Client: The target is ATP synthase subunit delta: MSSVLLKAVARRYAEAIYAMAKKAGNIDEQLQELIKVREILKGHDELKRAVEVPTLPDQVKKSILDKLLKKRVSKTTLHFLFVLVDKSREVYLEPIISAYEQIQRDENSVVECHVRVPRALTKKLEASLVKRLEDFTGKAVELVVHEDETMLGGMVITIGDRIIDGSIETQLAQIQERLAKIGS

The starting minibinder is: SKEELLKEFEELAEELAKIAGKSEEAQIIYFRFKAYAIELEEIIENGEFTDETEKKFKKILKKYEKELKAQ

Predicted complex (target, then binder):
Amino acid sequence: MSSVLLKAVARRYAEAIYAMAKKAGNIDEQLQELIKVREILKGHDELKRAVEVPTLPDQVKKSILDKLLKKRVSKTTLHFLFVLVDKSREVYLEPIISAYEQIQRDENSVVECHVRVPRALTKKLEASLVKRLEDFTGKAVELVVHEDETMLGGMVITIGDRIIDGSIETQLAQIQERLAKIGS
Amino acid sequence: SKEELLKEFEELAEELAKIAGKSEEAQIIYFRFKAYAIELEEIIENGEFTDETEKKFKKILKKYEKELKAQ
Repeated sequence: MSSVLLKAVARRYAEAIYAMAKKAGNIDEQLQELIKVREILKGHDELKRAVEVPTLPDQVKKSILDKLLKKRVSKTTLHFLFVLVDKSREVYLEPIISAYEQIQRDENSVVECHVRVPRALTKKLEASLVKRLEDFTGKAVELVVHEDETMLGGMVITIGDRIIDGSIETQLAQIQERLAKIGS
Repeated sequence: SKEELLKEFEELAEELAKIAGKSEEAQIIYFRFKAYAIELEEIIENGEFTDETEKKFKKILKKYEKELKAQ
């Protein structure tokens, strides 16, 4: 119960700092700084306990983190930690690192997009489709083309559990259903 | 409604993310607002959304809309 909620909250914080790191082009460096913070705190048990104690004022916690980390991590990392202190999420650091690593692994994976078409795609159309799907998914795309001569035309694209059905047969079936309702 | 408020928070978070690279201040504003968005999501998921919650978070939304315009 609380472990599931803790992971969900940690994931959302990880997504926030990951988005900034991606925009800055330093995803790996940002991860290493978060890991460095964890290791520095492990090396200072009394300071780690002080930061984690709920009765210590937030300003004191931030002062400790500032003095300890200011010359060892970027301002981005430091400001992120200060927000965690503001929201009493200091103990979430380890789950946040784990979630960050998972987000990075997921983003580095290739997304398989299955395309069902009546005839083979030209290399130019295939490249154009890959680029559009990469823009749509935000990930590298591996296109898997399935030729299905029973299709009348168009294409059906499957991305995970999502289906984009642009086939002519689906459009014709919808027209036929409407005509049957009009006829009596 | 709680769904409309959450949507407004998500939209503002996206706008703040676009400007967060411009300055250290914009980045701090983004992280602070994102933390409120996460808090709102928790409140809604736990079934704890009340009229007081809506009033509080609408006030927060207005504050950060002003911060966005100041950037």

Consultant: Every structure and binding outcome here comes from computation rather than experiment.

Client: True or false: with K18V, A20Y and E42K, the binder is no longer predicted to bind as well as the starting design.

Consultant: True, predicted binding is far weaker, with no reliable placement. Binder Glu42 pairs with target Arg89, which lysine would repel, and tyrosine may crowd target Met20 where binder Ala20 fits. None of the swaps is isolated.

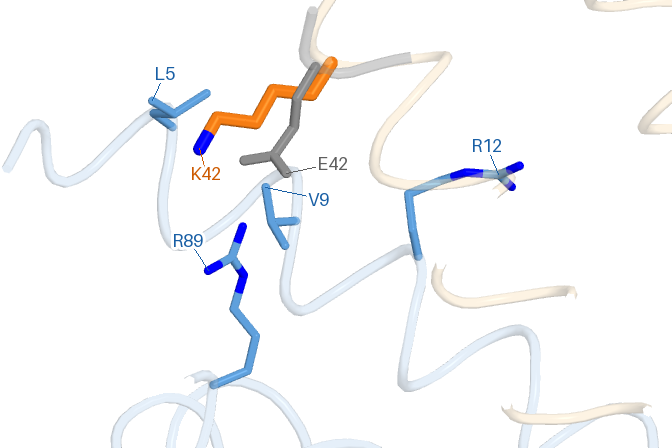
E42K is shown near target Val9 and Arg89, with the old side chain gray, the new one orange and target residues blue. Each close-up shows one of several predicted models, with close polar atoms joined by dashes; some don't hold up in repeat predictions, and the text doesn't count them.

Client: Is the design with A26L, I28K and E39D predicted to bind more tightly than the start?

Consultant: Yes, it is predicted to, and becomes the incumbent. The shorter binder Asp39 keeps the salt bridge to target Lys87 and adds one to Arg89. Binder Lys28 rests against target His79 as isoleucine did, and Leu26 makes no lasting contact. The acid may help, but the swaps share the credit.

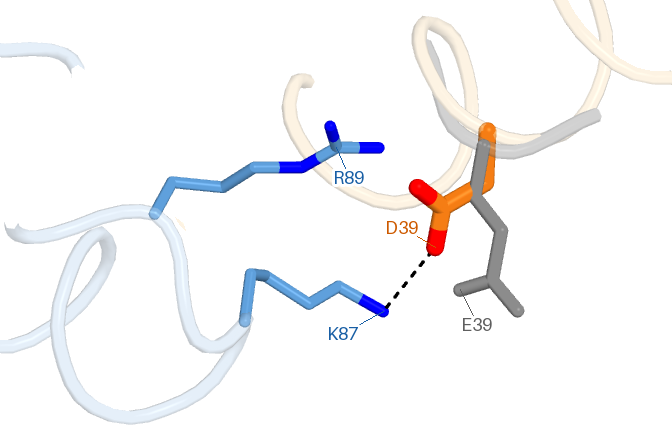
E39D is shown with target Lys87 and Arg89.

Client: Would Y36E, I38Q and D39E make predicted binding weaker than the incumbent's, or stronger?

Consultant: Much weaker, most likely, with no dependable binding arrangement. Binder Tyr36 lies against target Lys87, and Ile38 against Arg12 and Tyr13. Polar replacements plausibly sacrifice that packing.

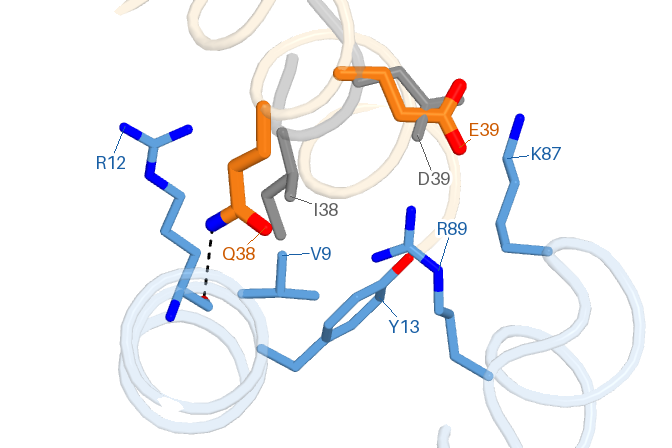
I38Q and D39E are shown with target Arg12, Tyr13, Lys87 and Arg89.

Client: Would you expect A35L, Y36R and E45M to destabilise the complex?

Consultant: Yes, severely; the prediction finds no convincing fit. Leucine may crowd binder Ala35's spot against target Tyr13 and Lys87, arginine brings like charge near Lys87, and methionine cannot keep binder Glu45's salt bridge to target Arg12.

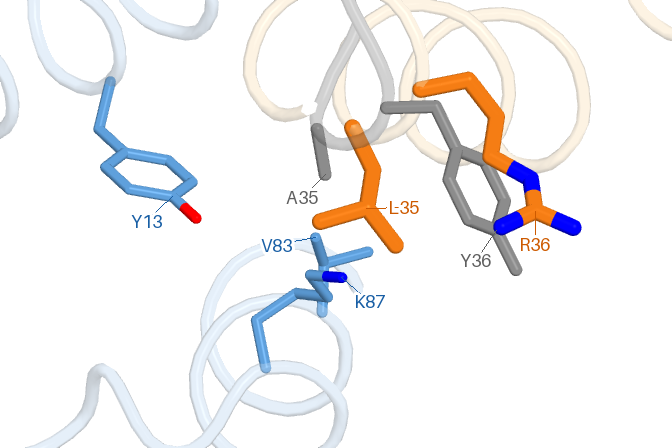
A35L and Y36R are shown with target Tyr13, Val83 and Lys87.

Client: True or false: with F31V alone, the binder is expected to fall behind the incumbent.

Consultant: True, predicted binding is far weaker. Binder Phe31 spans target Ile17, Met20, Thr76, His79, Phe80 and Val83. Valine reaches only Met20, Phe80 and Val83, apparently underfilling this largely hydrophobic pocket. Binder Glu24 also loses target His79, and a new salt bridge from binder Arg32 to target Asp86 does not compensate.

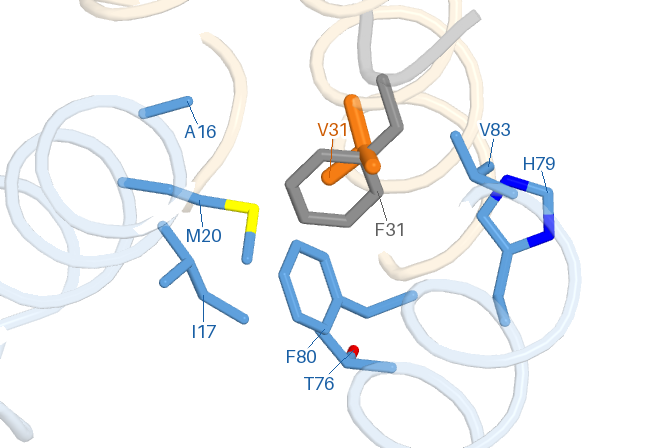
F31V is shown among target Ile17, Met20, Thr76, His79, Phe80 and Val83.

Client: Does combining K28I, F31V and I38Q give tighter modelled binding than the incumbent?

Consultant: No, predicted binding is much weaker and the placement uncertain. F31V is costly by itself, and glutamine probably worsens the packing against target Arg12 and Tyr13.

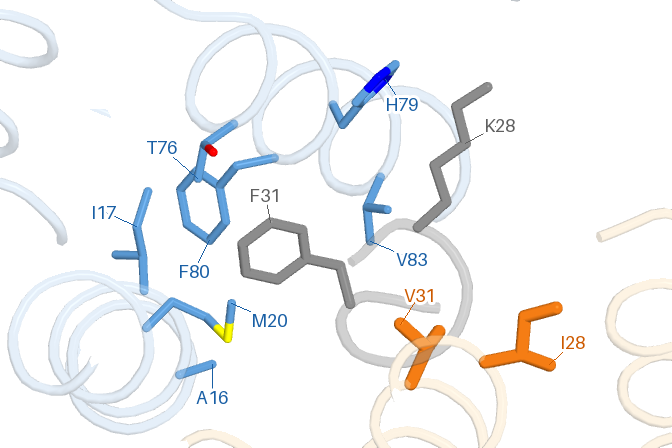
F31V and K28I, overlaid on the earlier design's pose, are shown with target Met20, His79 and Phe80.

Client: Would the design with K28R, Y36F and I38V be predicted to bind more weakly than the incumbent, or more strongly?

Consultant: More weakly, the prediction suggests. Binder Phe36 and Val38 keep their predecessors' partners. Arg28 gains a hydrogen bond to target His79 while binder Glu24 loses its hold there, so the two may compete.

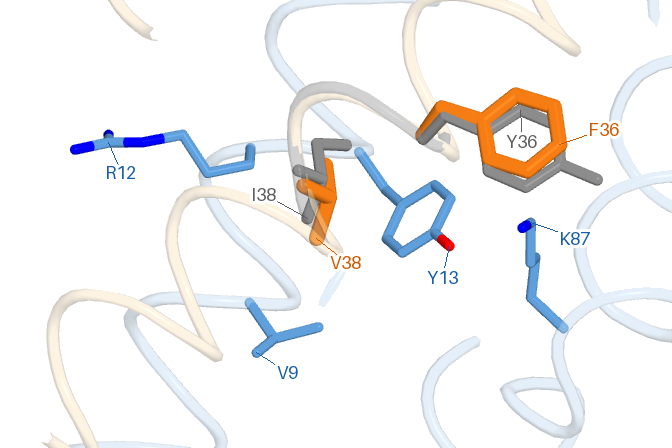
I38V and Y36F are shown with target Arg12, Tyr13 and Lys87.

Client: Would you expect A17L to destabilise the complex?

Consultant: No, it is predicted to be stabilised, and this becomes the incumbent. Binder Ala17 only grazes target Lys23, whereas leucine nestles against Ala19 and Lys23. The added nonpolar contact seems to outweigh losing binder Asp39's bridge to target Arg89.

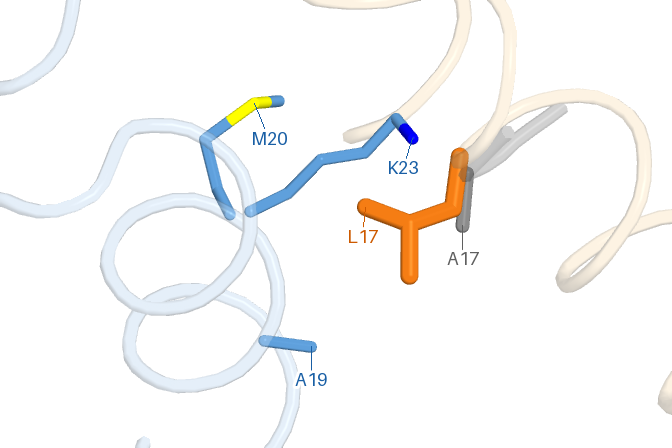
A17L is shown with target Ala19, Met20 and Lys23.

Client: True or false: with E15K, R32K and T53S, the binder's computed affinity no longer matches the incumbent's.

Consultant: False, it is predicted to bind about as well, and the incumbent stays. Binder positions 15 and 53 have no regular target contact, and position 32 only brushes target Val83 with either side chain.

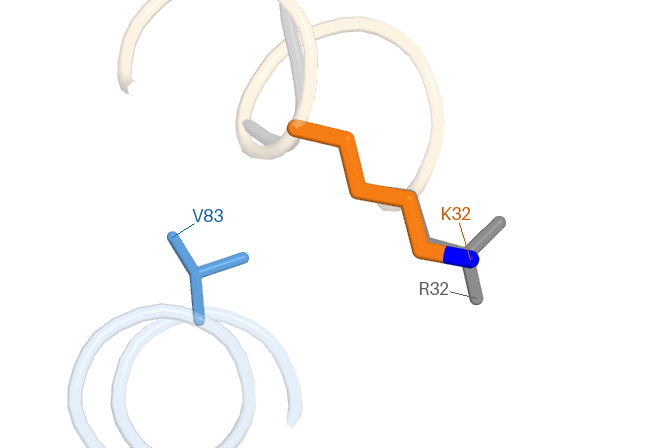
R32K is shown beside target Val83.

Client: Is the design with F31M, I38V and E41Y expected to bind more tightly?

Consultant: No, predicted binding is essentially unchanged, so the swaps are not kept. Binder Met31 retains the pocket's hydrophobic contacts, trading target Thr76 and His79 for Ala16. Val38 adds target Val9, and Tyr41 lies against target Ala8 and Arg12. Binder positions 41 and 45 lose their bridges to Arg12, while binder Glu10 gains one. Gains and losses appear to balance.

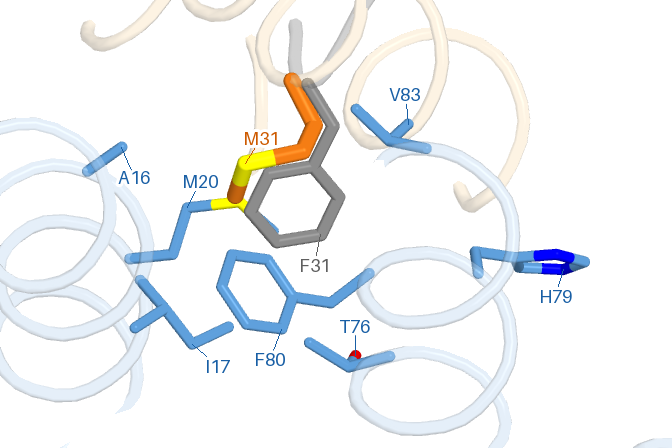
F31M is shown among target Ala16, Ile17, Met20, Phe80 and Val83.

Client: Would L17R, F31M and K34A make predicted binding weaker or stronger?

Consultant: Far weaker, most likely. Binder Arg17 loses target Lys23, perhaps through repulsion, and Ala34 scarcely reaches target Ala16, which lysine covered. Met31 now contacts only target Ile17, Met20 and Phe80, so tolerance of methionine may depend on the accompanying swaps.

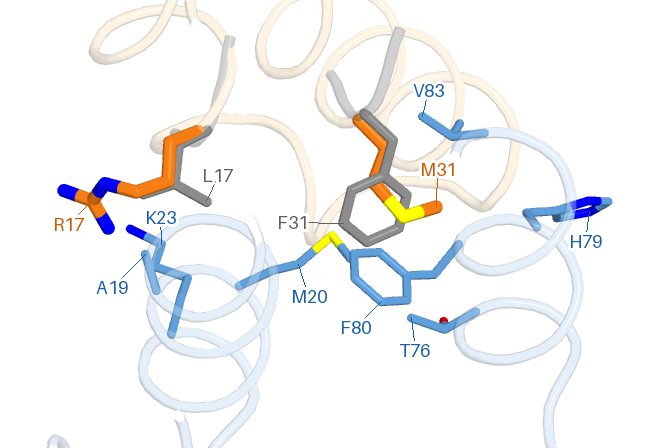
F31M and L17R are shown with target Ala19, Met20, Lys23 and Phe80.

Client: Would you expect A35M, I38A and E42Y to destabilise the complex?

Consultant: Yes, greatly, in the prediction. Binder Met35 adds target Phe80, Val83 and Leu84, but more contact need not mean a better fit. Ala38 offers target Arg12 and Tyr13 less surface, Tyr42 forfeits the bridge to target Arg89, and binder Glu45 loses Arg12.

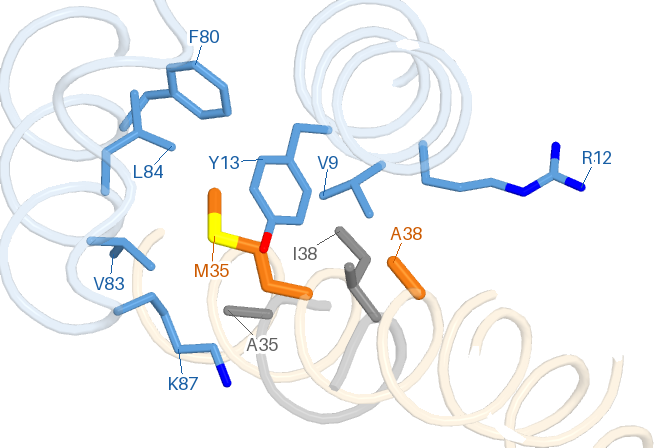
A35M and I38A are shown with target Arg12, Tyr13, Phe80, Val83 and Leu84.

Client: True or false: with N46A, the binder is predicted to bind less well than the incumbent.

Consultant: False, predicted binding is about level, and the incumbent stays. Binder Asn46 only skims target Leu5, so little seems lost when alanine drops that contact.

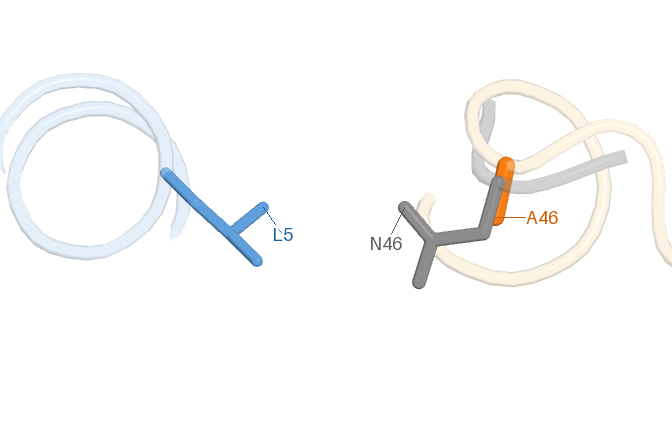
N46A is shown beside target Leu5.

Client: Is the design with L17A, K28I and D39E predicted to bind more tightly?

Consultant: No, predicted binding is much weaker. These swaps restore starting residues. Binder Ala17 gives up leucine's packing, though Ile28 still meets target His79 and Glu39 still pairs with Lys87. Hydrogen bonds from binder Glu24 to target His79 and binder Tyr30 to target Ala16's backbone also vanish.

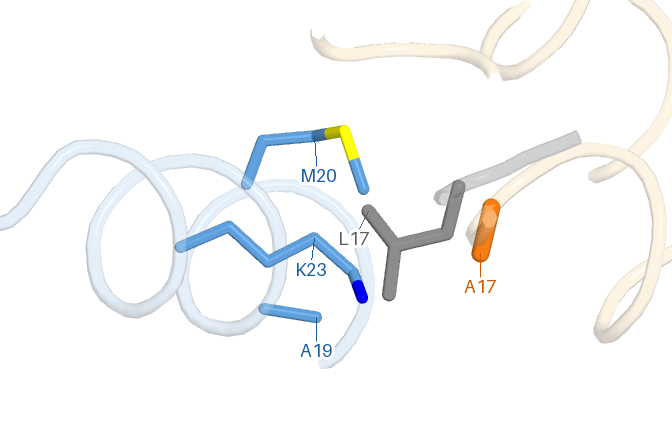
L17A is shown with target Ala19, Met20 and Lys23.

Client: Would E24K, A35R and N46D make modelled binding weaker or stronger?

Consultant: Much weaker, most likely, with no trustworthy placement. Lysine would turn binder Glu24's attraction to target Lys75 into repulsion, and binder Arg35 would put bulk and positive charge beside target Lys87.

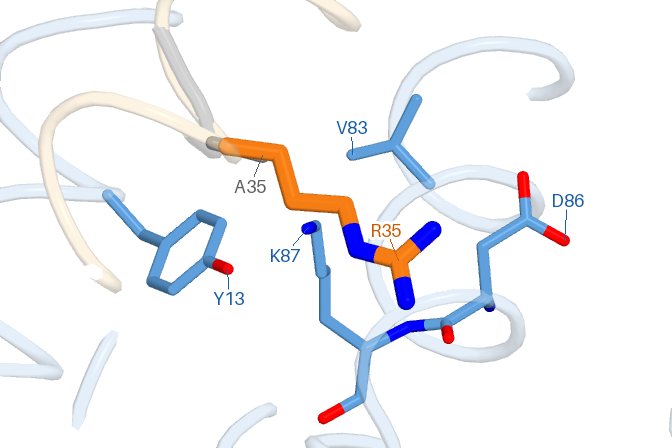
A35R, overlaid on the earlier design's pose, is shown with target Tyr13, Asp86 and Lys87.

Client: Would you expect I38Y to destabilise the complex?

Consultant: Yes, it is predicted to be much less stable. Tyrosine hydrogen-bonds to target Arg12's backbone but loses isoleucine's contact with Tyr13. Binder Tyr30 loses its hydrogen bond to target Ala16, and Phe31 loses target His79, suggesting the bulky ring shifts the binder's helix.

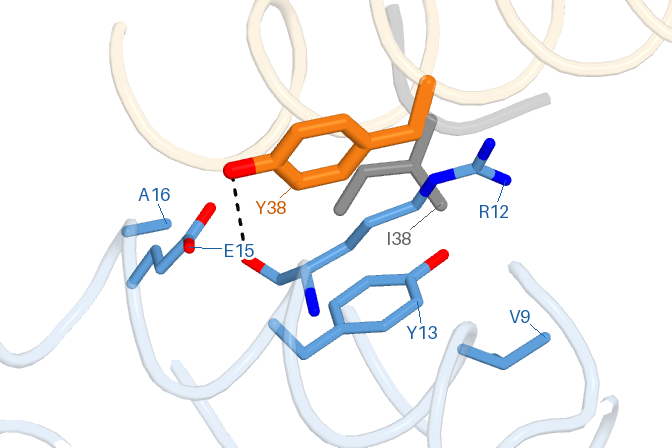
I38Y is shown with target Arg12, Tyr13 and Ala16.

Client: True or false: with Q27V, the binder is no longer expected to bind as well.

Consultant: False, predicted binding is roughly equal, and the incumbent stays. Valine keeps binder Gln27's contact with target Met20 and replaces its hydrogen bond to Thr76 with nonpolar contact, apparently an even trade.

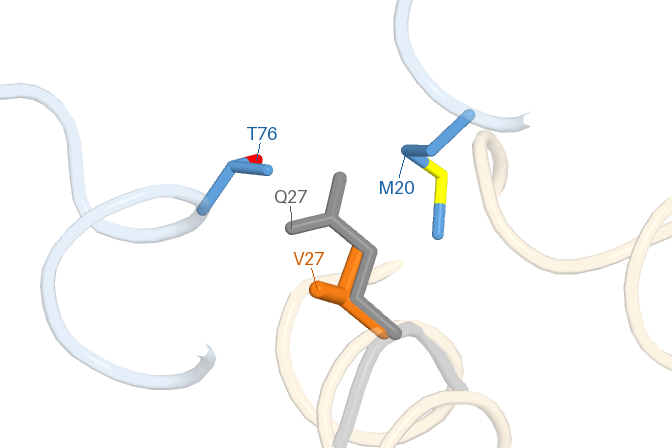
Q27V is shown with target Met20 and Thr76.

Client: Which design is best overall?

Consultant: The one carrying A17L, A26L, I28K and E39D, predicted to bind better than the start: SKEELLKEFEELAEELLKIAGKSEELQKIYFRFKAYAIDLEEIIENGEFTDETEKKFKKILKKYEKELKAQ

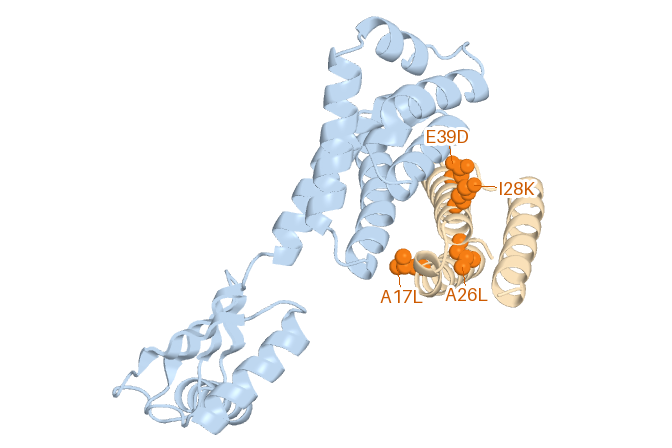
The final complex is shown with the target pale blue, the binder pale orange and side chains changed from the start as orange spheres.

Client: What does this target want from a binder?

Consultant: The predictions favor a hydrophobic centre flanked by acids, mostly on the binder's second helix. Position 31 needs a large nonpolar side chain for the pocket around target Met20 and Phe80: phenylalanine, or methionine in some contexts. Position 38 suits isoleucine, sometimes valine, against target Arg12 and Tyr13. On the first helix, Leu17 adds useful contact with target Ala19 and Lys23.

Evidence from combined swaps also favors small residues at binder positions 20 and 35, and acids at 24, 39 and 42 facing target Lys75, Lys87 and Arg89. Binder positions 15, 27, 32, 46 and 53 tolerate at least one swap each. Avoid valine at 31, tyrosine at 38 and, probably, positive charges aimed at the target's lysines and arginines.